# Designing a minibinder against an HI0074 family protein

The target is a bacterial nucleotidyltransferase substrate binding protein of the HI0074 family.

Target sequence: MLRPVSKFEPMMKIDTTYLERCIAALERAYSLLIKSEVDTIEYDMFRSASIKEFEIILEQAGKLLRKALKPYFHSPKEVDRMVFKNVFRNAVLRDLITDEQCERWLQYRDNRNNTAHDYGVNFANETLVFLPQFIKDSMDLSAVLKNQNDQ

Starting binder sequence: NKKRERELKILQLILIALLKQLKEAQKEAAEKGSTEASESFIESTKEFIRIVQANIEKVKKKIEAENQ

Modelled complex:
């Protein structure tokens, strides 16, 4: 059984306020996007906003999960150096997310990497397909992280 | 025309994803009981589905008009 490691690792307050704001912004940007007609300035604006919020939320998910994981490790710096995929796999081991959610989070990261290296509209449009599930997964993660504050 | 067909495909994939998401959320609510959060999520997902369905029909009409 693992327990928090030491008085040098503070009782972590996981501040989800910024993450929650970004999720709300994504949900609104996505709603406006799907209401917009392709080939309009509005469509391009809402697509860009949706992609940007997706990227921010993905970074925040990794950052906040690292904070939540630190009490379980003897050396907190080990968690800071942990690659994204291992952060999420460790979250499964601590029952913070399910195996199914973890697989989706890894796919989201792969999509972000492709989008960052490709300027094609097709990759941006493929991102839009998974955003409804991404919003749900992000809301679920935010709720779990808030629950850590009560423990 | 190729552009509109691509738009239709993307919308159809989004609709499939939303329908799966709705089904899973409704199943979870039935098994674990409804909460304010789960009810809000289900209603939001239903709204997205209605919007996407309307846009699919709009695009289909544009494609049909161009083929006639």
């Amino acid at each position: 059984m693992l327990r928090p490691v030491s008085k040098f690792e503070p009782m972590m307050k996981i501040d989800t306020t910024y993450l929650e704001r970004c999720i709300a912004a994504l949900e609104r940007a996505y709603s406006l996007l799907i209401k917009s007609e392709v080939d309009t300035i509005e469509y391009d604006m809402f697509r860009s906003a949706s992609i940007k919020e997706f990227e921010i939320i993905l970074e925040q998910a990794g950052k906040l999960l690292r904070k939540a994981l630190k009490p379980y490790f003897h050396s907190p710096k080990e968690v800071d150096r942990m690659v994204f995929k291992n952060v999420f796999r460790n979250a499964v081991l601590r029952d913070l997310i399910t195996d199914e959610q973890c697989e989706r989070w890894l796919q989201y990261r792969d999509n972000r990497n492709n989008t960052a290296h490709d300027y094609g509209v097709n990759f941006a449009n493929e991102t839009l397909v998974f955003l409804p599930q991404f919003i749900k997964d992000s809301m679920d993660l935010s709720a779990v992280l808030k629950n850590q504050n009560d423990q | 025309n190729k552009k509109r067909e691509r738009e239709l495909k993307i919308l159809q994939l989004i609709l499939i994803a939303l329908l799966k998401q709705l089904k899973e959320a409704q199943k979870e609510a039935a098994e674990k009981g409804s909460t304010e959060a789960s009810e809000s999520f289900i209603e939001s997902t239903k709204e997205f589905i209605r919007i996407v369905q309307a846009n699919i029909e709009k695009v289909k009409k544009k494609i049909e008009a161009e083929n006639q």

All structures and outcomes described here are computed, so they are plausible predictions that no experiment has checked.

## The first helix and its neighbors

The first variant carries E7->R in the binder's first helix, and predicted affinity is essentially unchanged. The glutamate rests against target V38. Arginine keeps that contact, reaches target Y43 and forms a hydrogen bond with the backbone of target L33. On the second helix, binder V52 meets target I34, while binder F48 trades target Y30 and I34 for E27. These gains and losses may cancel, and the starting design remains the best design so far.

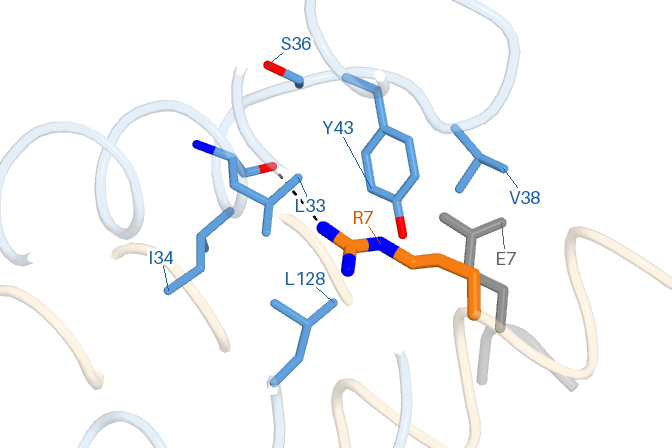
E7->R near target L33, V38 and Y43, with the old side chain in gray, the new one in orange and target residues in blue. In every panel, a dashed line is a polar contact in that particular model; the description keeps to bonds found in a majority of the models.

I14->W, further along the same helix, is computed to be unfavorable. Isoleucine lies against target V129, whereas the tryptophan variant has no reliable placement on the target. Both residues are hydrophobic, so the bulk of the indole ring is a likely cause, although there are no dependable new contacts to confirm it.

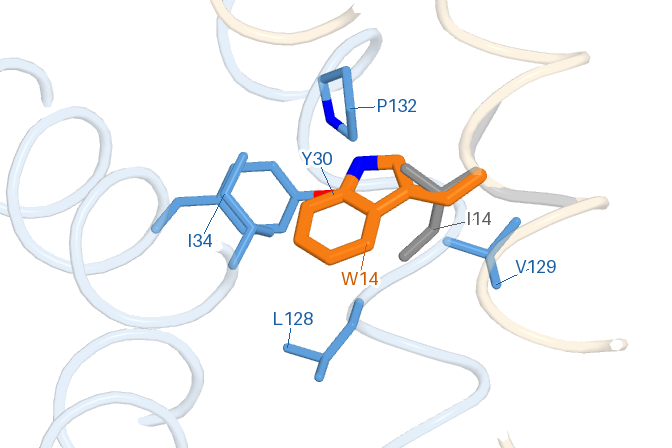
I14->W laid onto the earlier design's pose, among target Y30, I34, L128, V129 and P132.

The next variant pairs I10->F on the first helix with F41->Y on the second, and predicted affinity decreases. Originally, binder I10 touches target N125 and binder F41 touches target K136. With a ring added at one site and a hydroxyl at the other, the binder's position becomes uncertain. Either mutation could be responsible, and neither is kept.

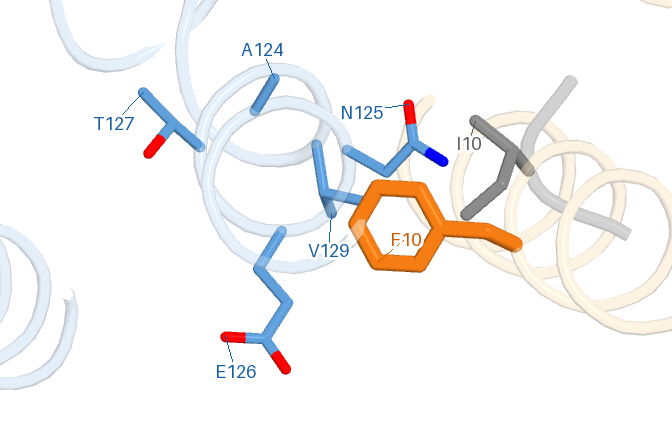
I10->F beside target N125, V129 and their neighbors.

With E7->H, the modelled interface improves. Histidine retains the contact with target V38 and adds one with target Y43. The second helix also engages more fully: binder V52 meets target I34, binder N55 gains a hydrogen bond to the backbone of target S36, and binder K62 settles against target E37.

Arginine also reaches target Y43 without any benefit, so that contact alone cannot explain the result. A compact, largely neutral ring may fit beside the valine and tyrosine without disturbing the rest of the interface. H7 is carried forward.

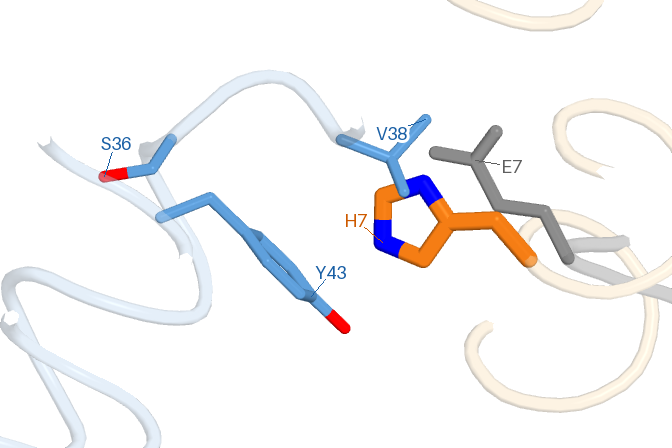
E7->H with target S36, V38 and Y43.

One helical turn earlier, R4->Y is predicted to be harmless but brings no clear gain. Arginine forms a salt bridge with E37 in a target loop. Tyrosine replaces it with a hydrogen bond and leans on target V38, while binder K3 adds contact with target D39. The new interactions seem to be worth about as much as the lost charge pair, and the binder keeps R4.

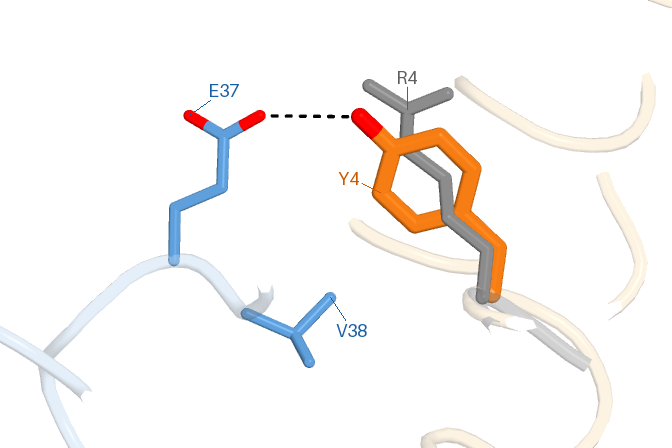
R4->Y next to target E37 and V38.

## The hydrophobic surface around target I34, V129 and P132

When L13->Y and L18->H are made together on the first helix, the modelled interface deteriorates sharply. The leucines cover target V129 and P132, respectively, and the variant finds no well-defined binding position. Valine and proline side chains offer no hydrogen-bonding partners, so more polar aromatic residues may suit them poorly. The pair does not reveal which mutation matters more, and both leucines stay.

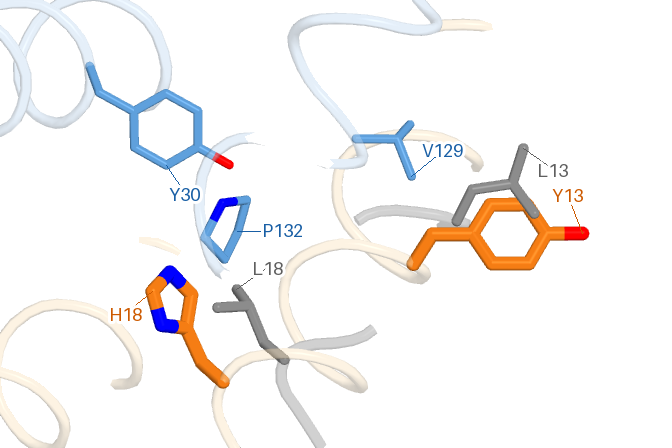
L13->Y and L18->H with target Y30, V129 and P132.

Predicted affinity is also far lower for V52->K, on the second helix. In the best design so far, this valine sits against target I34; with lysine, the complex can no longer be modelled with confidence. Burying a charge against a hydrocarbon side chain strips it of water without supplying a partner, which is a plausible explanation, as is lysine's extra length.

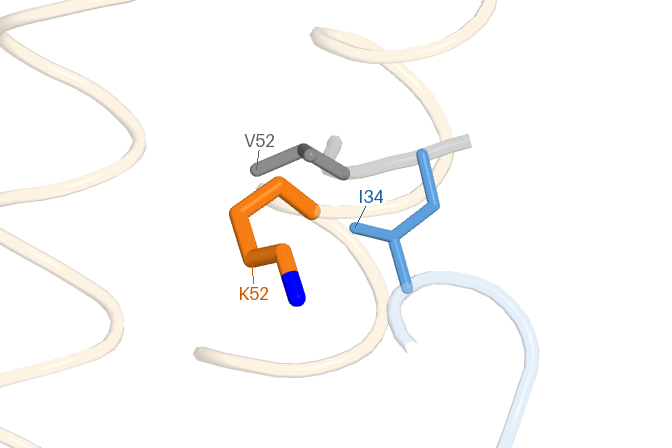
V52->K beside target I34.

The combination of K3->L and A17->Y, both on the first helix, is computed to be strongly unfavorable. Binder K3 normally makes a salt bridge with target D39, and binder A17 only grazes target V129. The variant has no trustworthy bound arrangement. Leucine cannot pair with aspartate, and tyrosine needs much more room than alanine, but the two effects cannot be separated here. Both mutations are dropped.

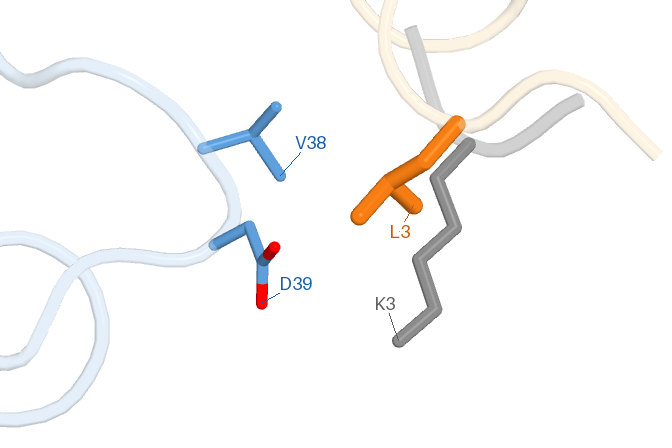
K3->L near target V38 and D39.

For I10->L, predicted affinity increases. In the best design so far, this first-helix isoleucine touches target N125 and V129. Leucine keeps only the N125 contact, and binder K62 loses its close fit against target E37, so the contacts do not explain the gain. Leucine generally favors helices more than isoleucine, which branches next to the backbone, and that may contribute. L10 joins H7 in the best design so far.

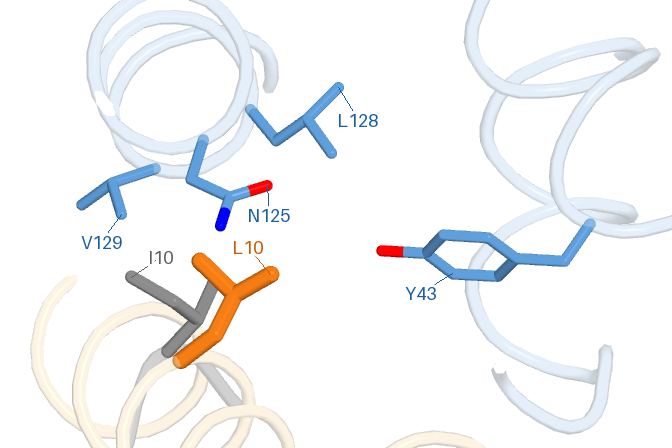
I10->L among target Y43, N125, L128 and V129.

## The polar edges

Shortening a first-helix side chain with E24->D leaves the modelled interface about as good as before. Glutamate just brushes target Q133, and aspartate makes no lasting contact with the target, although binder K62 again lies against target E37. Position 24 appears too peripheral for this small change to matter, and E24 is retained.

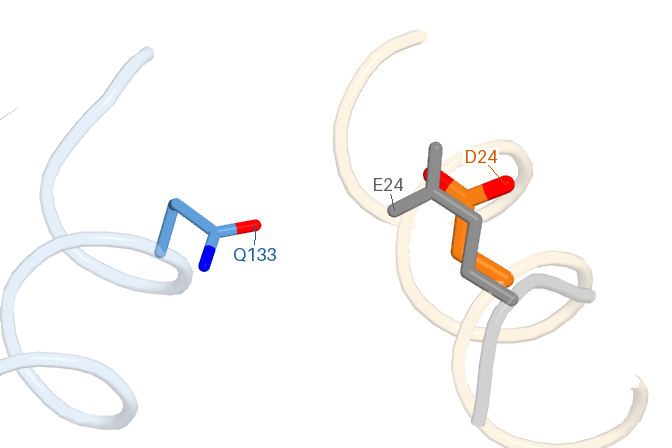
E24->D near target Q133.

K3->Y, near the start of the first helix, is predicted to be harmful. The salt bridge to target D39 disappears, and tyrosine offers only a glancing contact with target V38. Elsewhere, binder F48 gains contact with target P132, but binder S44 loses a hydrogen bond to target E27. The aromatic ring seems a poor exchange for a polar interaction with this acidic loop.

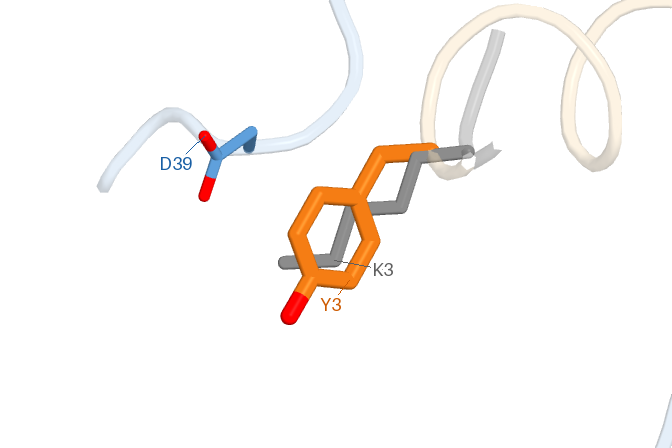
K3->Y beside target D39.

At the same position, K3->Q is computed to be neutral. Glutamine turns the salt bridge into a hydrogen bond with target D39 and also rests on target V38. Taken with the tyrosine variant and the leucine-containing pair, this suggests that position 3 needs a polar partner for target D39, though not necessarily a positive charge. With no clear gain, K3 stays.

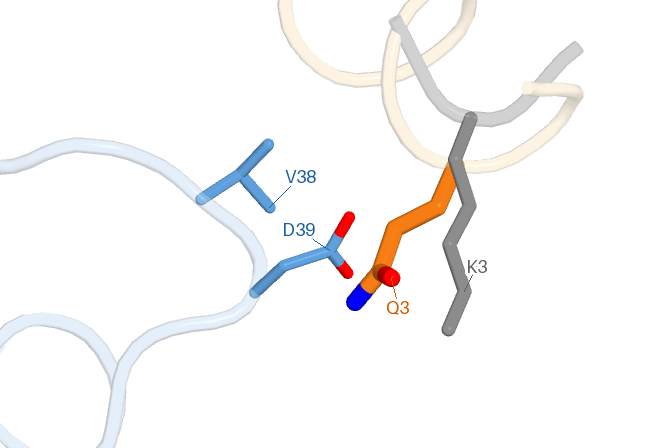
K3->Q with target V38 and D39.

Predicted affinity hardly moves when N55->Q and V59->T are combined on the second helix. Asparagine forms hydrogen bonds to the backbone of target I34 and S36, whereas the longer glutamine lies against target I34 and K35. Neither residue at binder position 59 consistently touches the target. Binder I14 also loses contact with target L128, and binder S44 loses its hydrogen bond to target E27. The contacts do not show why these losses are tolerated, and the pair is not adopted.

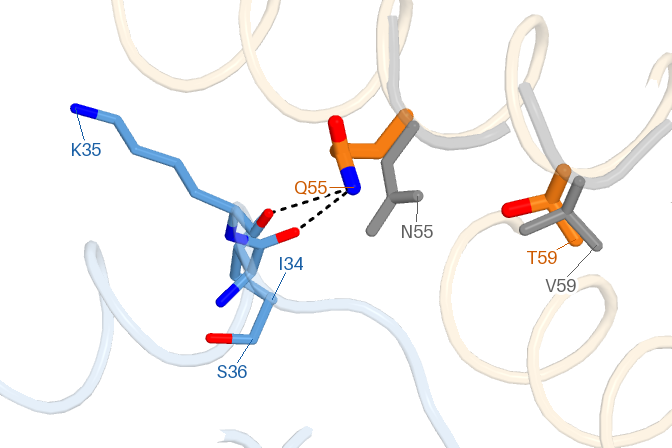
N55->Q and V59->T with target I34, K35 and S36.

## Along the target helix from V129 to K136

The modelled interface deteriorates with A17->W on the first helix. Tryptophan makes fuller contact with target V129 than alanine does, but binder I14, one turn away, loses touch with target L128. The large ring may hold its neighbor off the surface. This reading also fits the earlier pair containing A17->Y, and it illustrates how a new contact can come at the expense of an existing one.

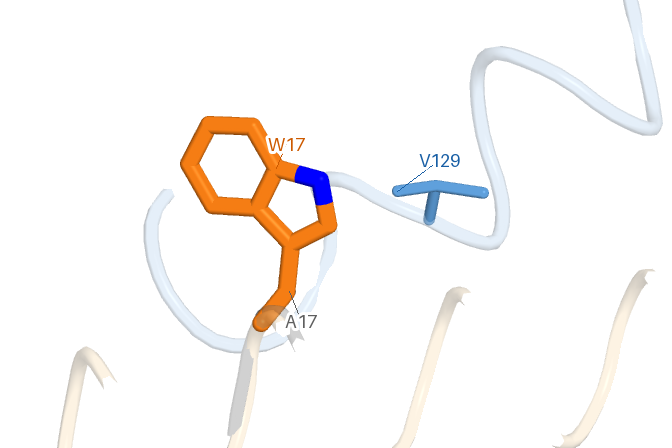
A17->W beside target V129.

L18->E and Q21->R, on successive turns of the first helix, are together predicted to be very harmful. Both original residues contact target P132, and the glutamine also forms a hydrogen bond to the backbone of target Q133. The doubly mutated binder has no dependable position on the target. Charged groups are probably a poor match for the nonpolar proline ring, though neither mutation can be blamed alone.

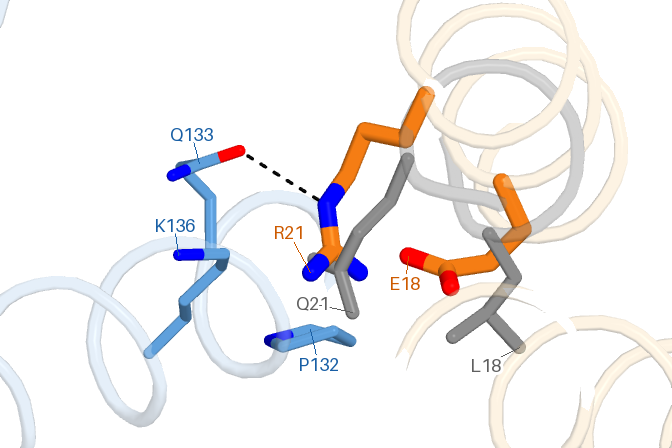
L18->E and Q21->R with target P132, Q133 and K136.

With Q21->L on the first helix and F41->Q on the second, predicted affinity is much higher. Leucine gives up the backbone hydrogen bond to target Q133, but spreads its contact from target P132 across Q133 and K136. Glutamine at binder position 41 touches target K136, as phenylalanine does.

Even polar residues such as glutamine and lysine have hydrocarbon stems, and with the proline these may form a good seat for leucine. Binder Q41 may in turn suit the charged end of target K136. Neither mutation is tested alone, so the credit belongs to the pair, and both join H7 and L10 in the best design so far.

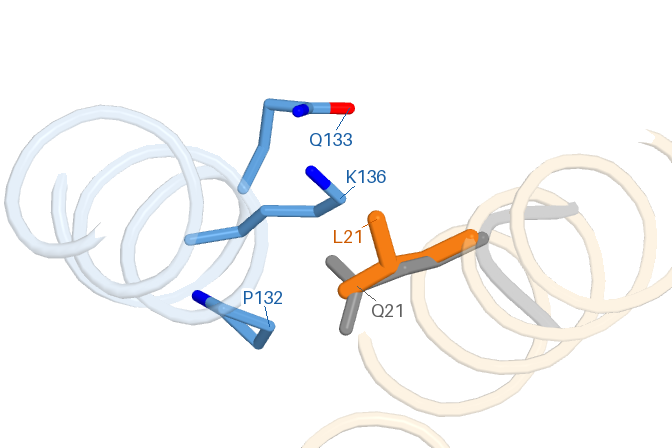
Q21->L alongside target P132, Q133 and K136.

## Around the target loop at S36

H7->S is computed to be unfavorable. On the first helix, serine still touches target V38, but it loses histidine's contact with target Y43. Glutamate also misses that tyrosine, while arginine reaches it with accompanying shifts at binder F48. Together, these variants suggest that position 7 benefits from spanning both target residues with a compact side chain. Histidine is kept.

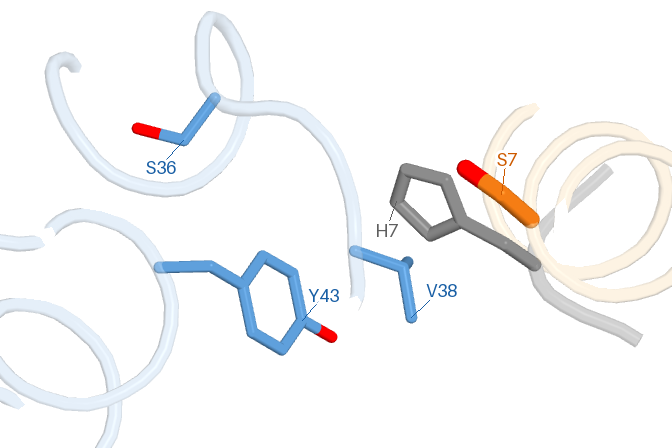
H7->S with target S36, V38 and Y43.

Made on its own, N55->Q lowers predicted affinity. As before, the second helix exchanges hydrogen bonds to the backbone of target I34 and S36 for simple contact with target I34 and K35. Backbone groups have little freedom to move, so an extra methylene may put the amide out of register. The earlier neutral result includes V59->T and lacks L21 and Q41, and either difference could matter. The preference for asparagine therefore seems to depend on context, and N55 stays.

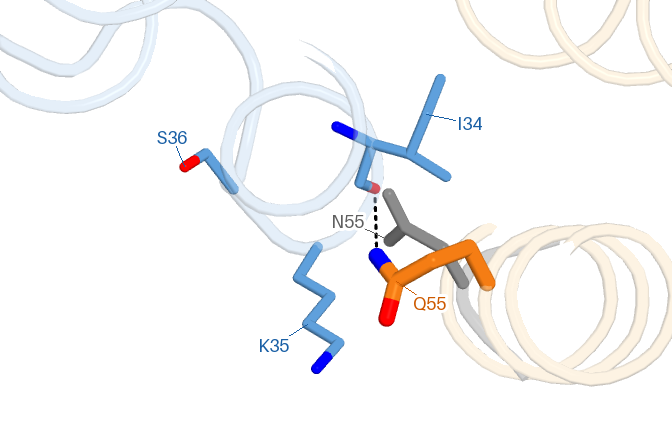
N55->Q with target I34, K35 and S36.

## The interface as a whole

The best design overall carries E7->H, I10->L, Q21->L and F41->Q. Its predicted affinity is far higher than that of the starting design, and its interface is modelled with confidence.

Final binder sequence: NKKRERHLKLLQLILIALLKLLKEAQKEAAEKGSTEASESQIESTKEFIRIVQANIEKVKKKIEAENQ

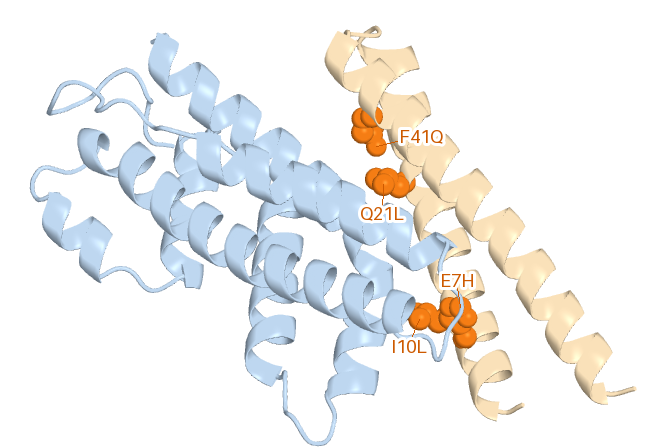
The final complex, with the target in pale blue, the binder in pale orange and the side chains that differ from the start as orange spheres.

The predictions favor a stripe of medium-sized aliphatic side chains on the binder's first helix, with L10, L13, I14, L18 and L21 following the target helix from N125 to K136 and a small alanine at position 17. L21 is favored together with Q41. On the second helix, hydrophobic F48, I51 and V52 gather around target I34, although only position 52 of these is probed by mutation.

At the target's S36 to D39 loop, the predictions favor more polar partners. These are histidine at binder position 7 to span target V38 and Y43, lysine or glutamine at position 3 for target D39, and asparagine at position 55 for the target backbone. Binder R4 and K62 pair with target E37, with tyrosine also tolerated at position 4, and away from the loop binder S44 forms a hydrogen bond to target E27.

The predictions argue against tryptophan at binder positions 14 and 17, lysine at 52, tyrosine at 3, serine at 7 and, in the final design, glutamine at 55. Less directly, through paired mutations, they also argue against aromatic or charged replacements elsewhere along the aliphatic stripe.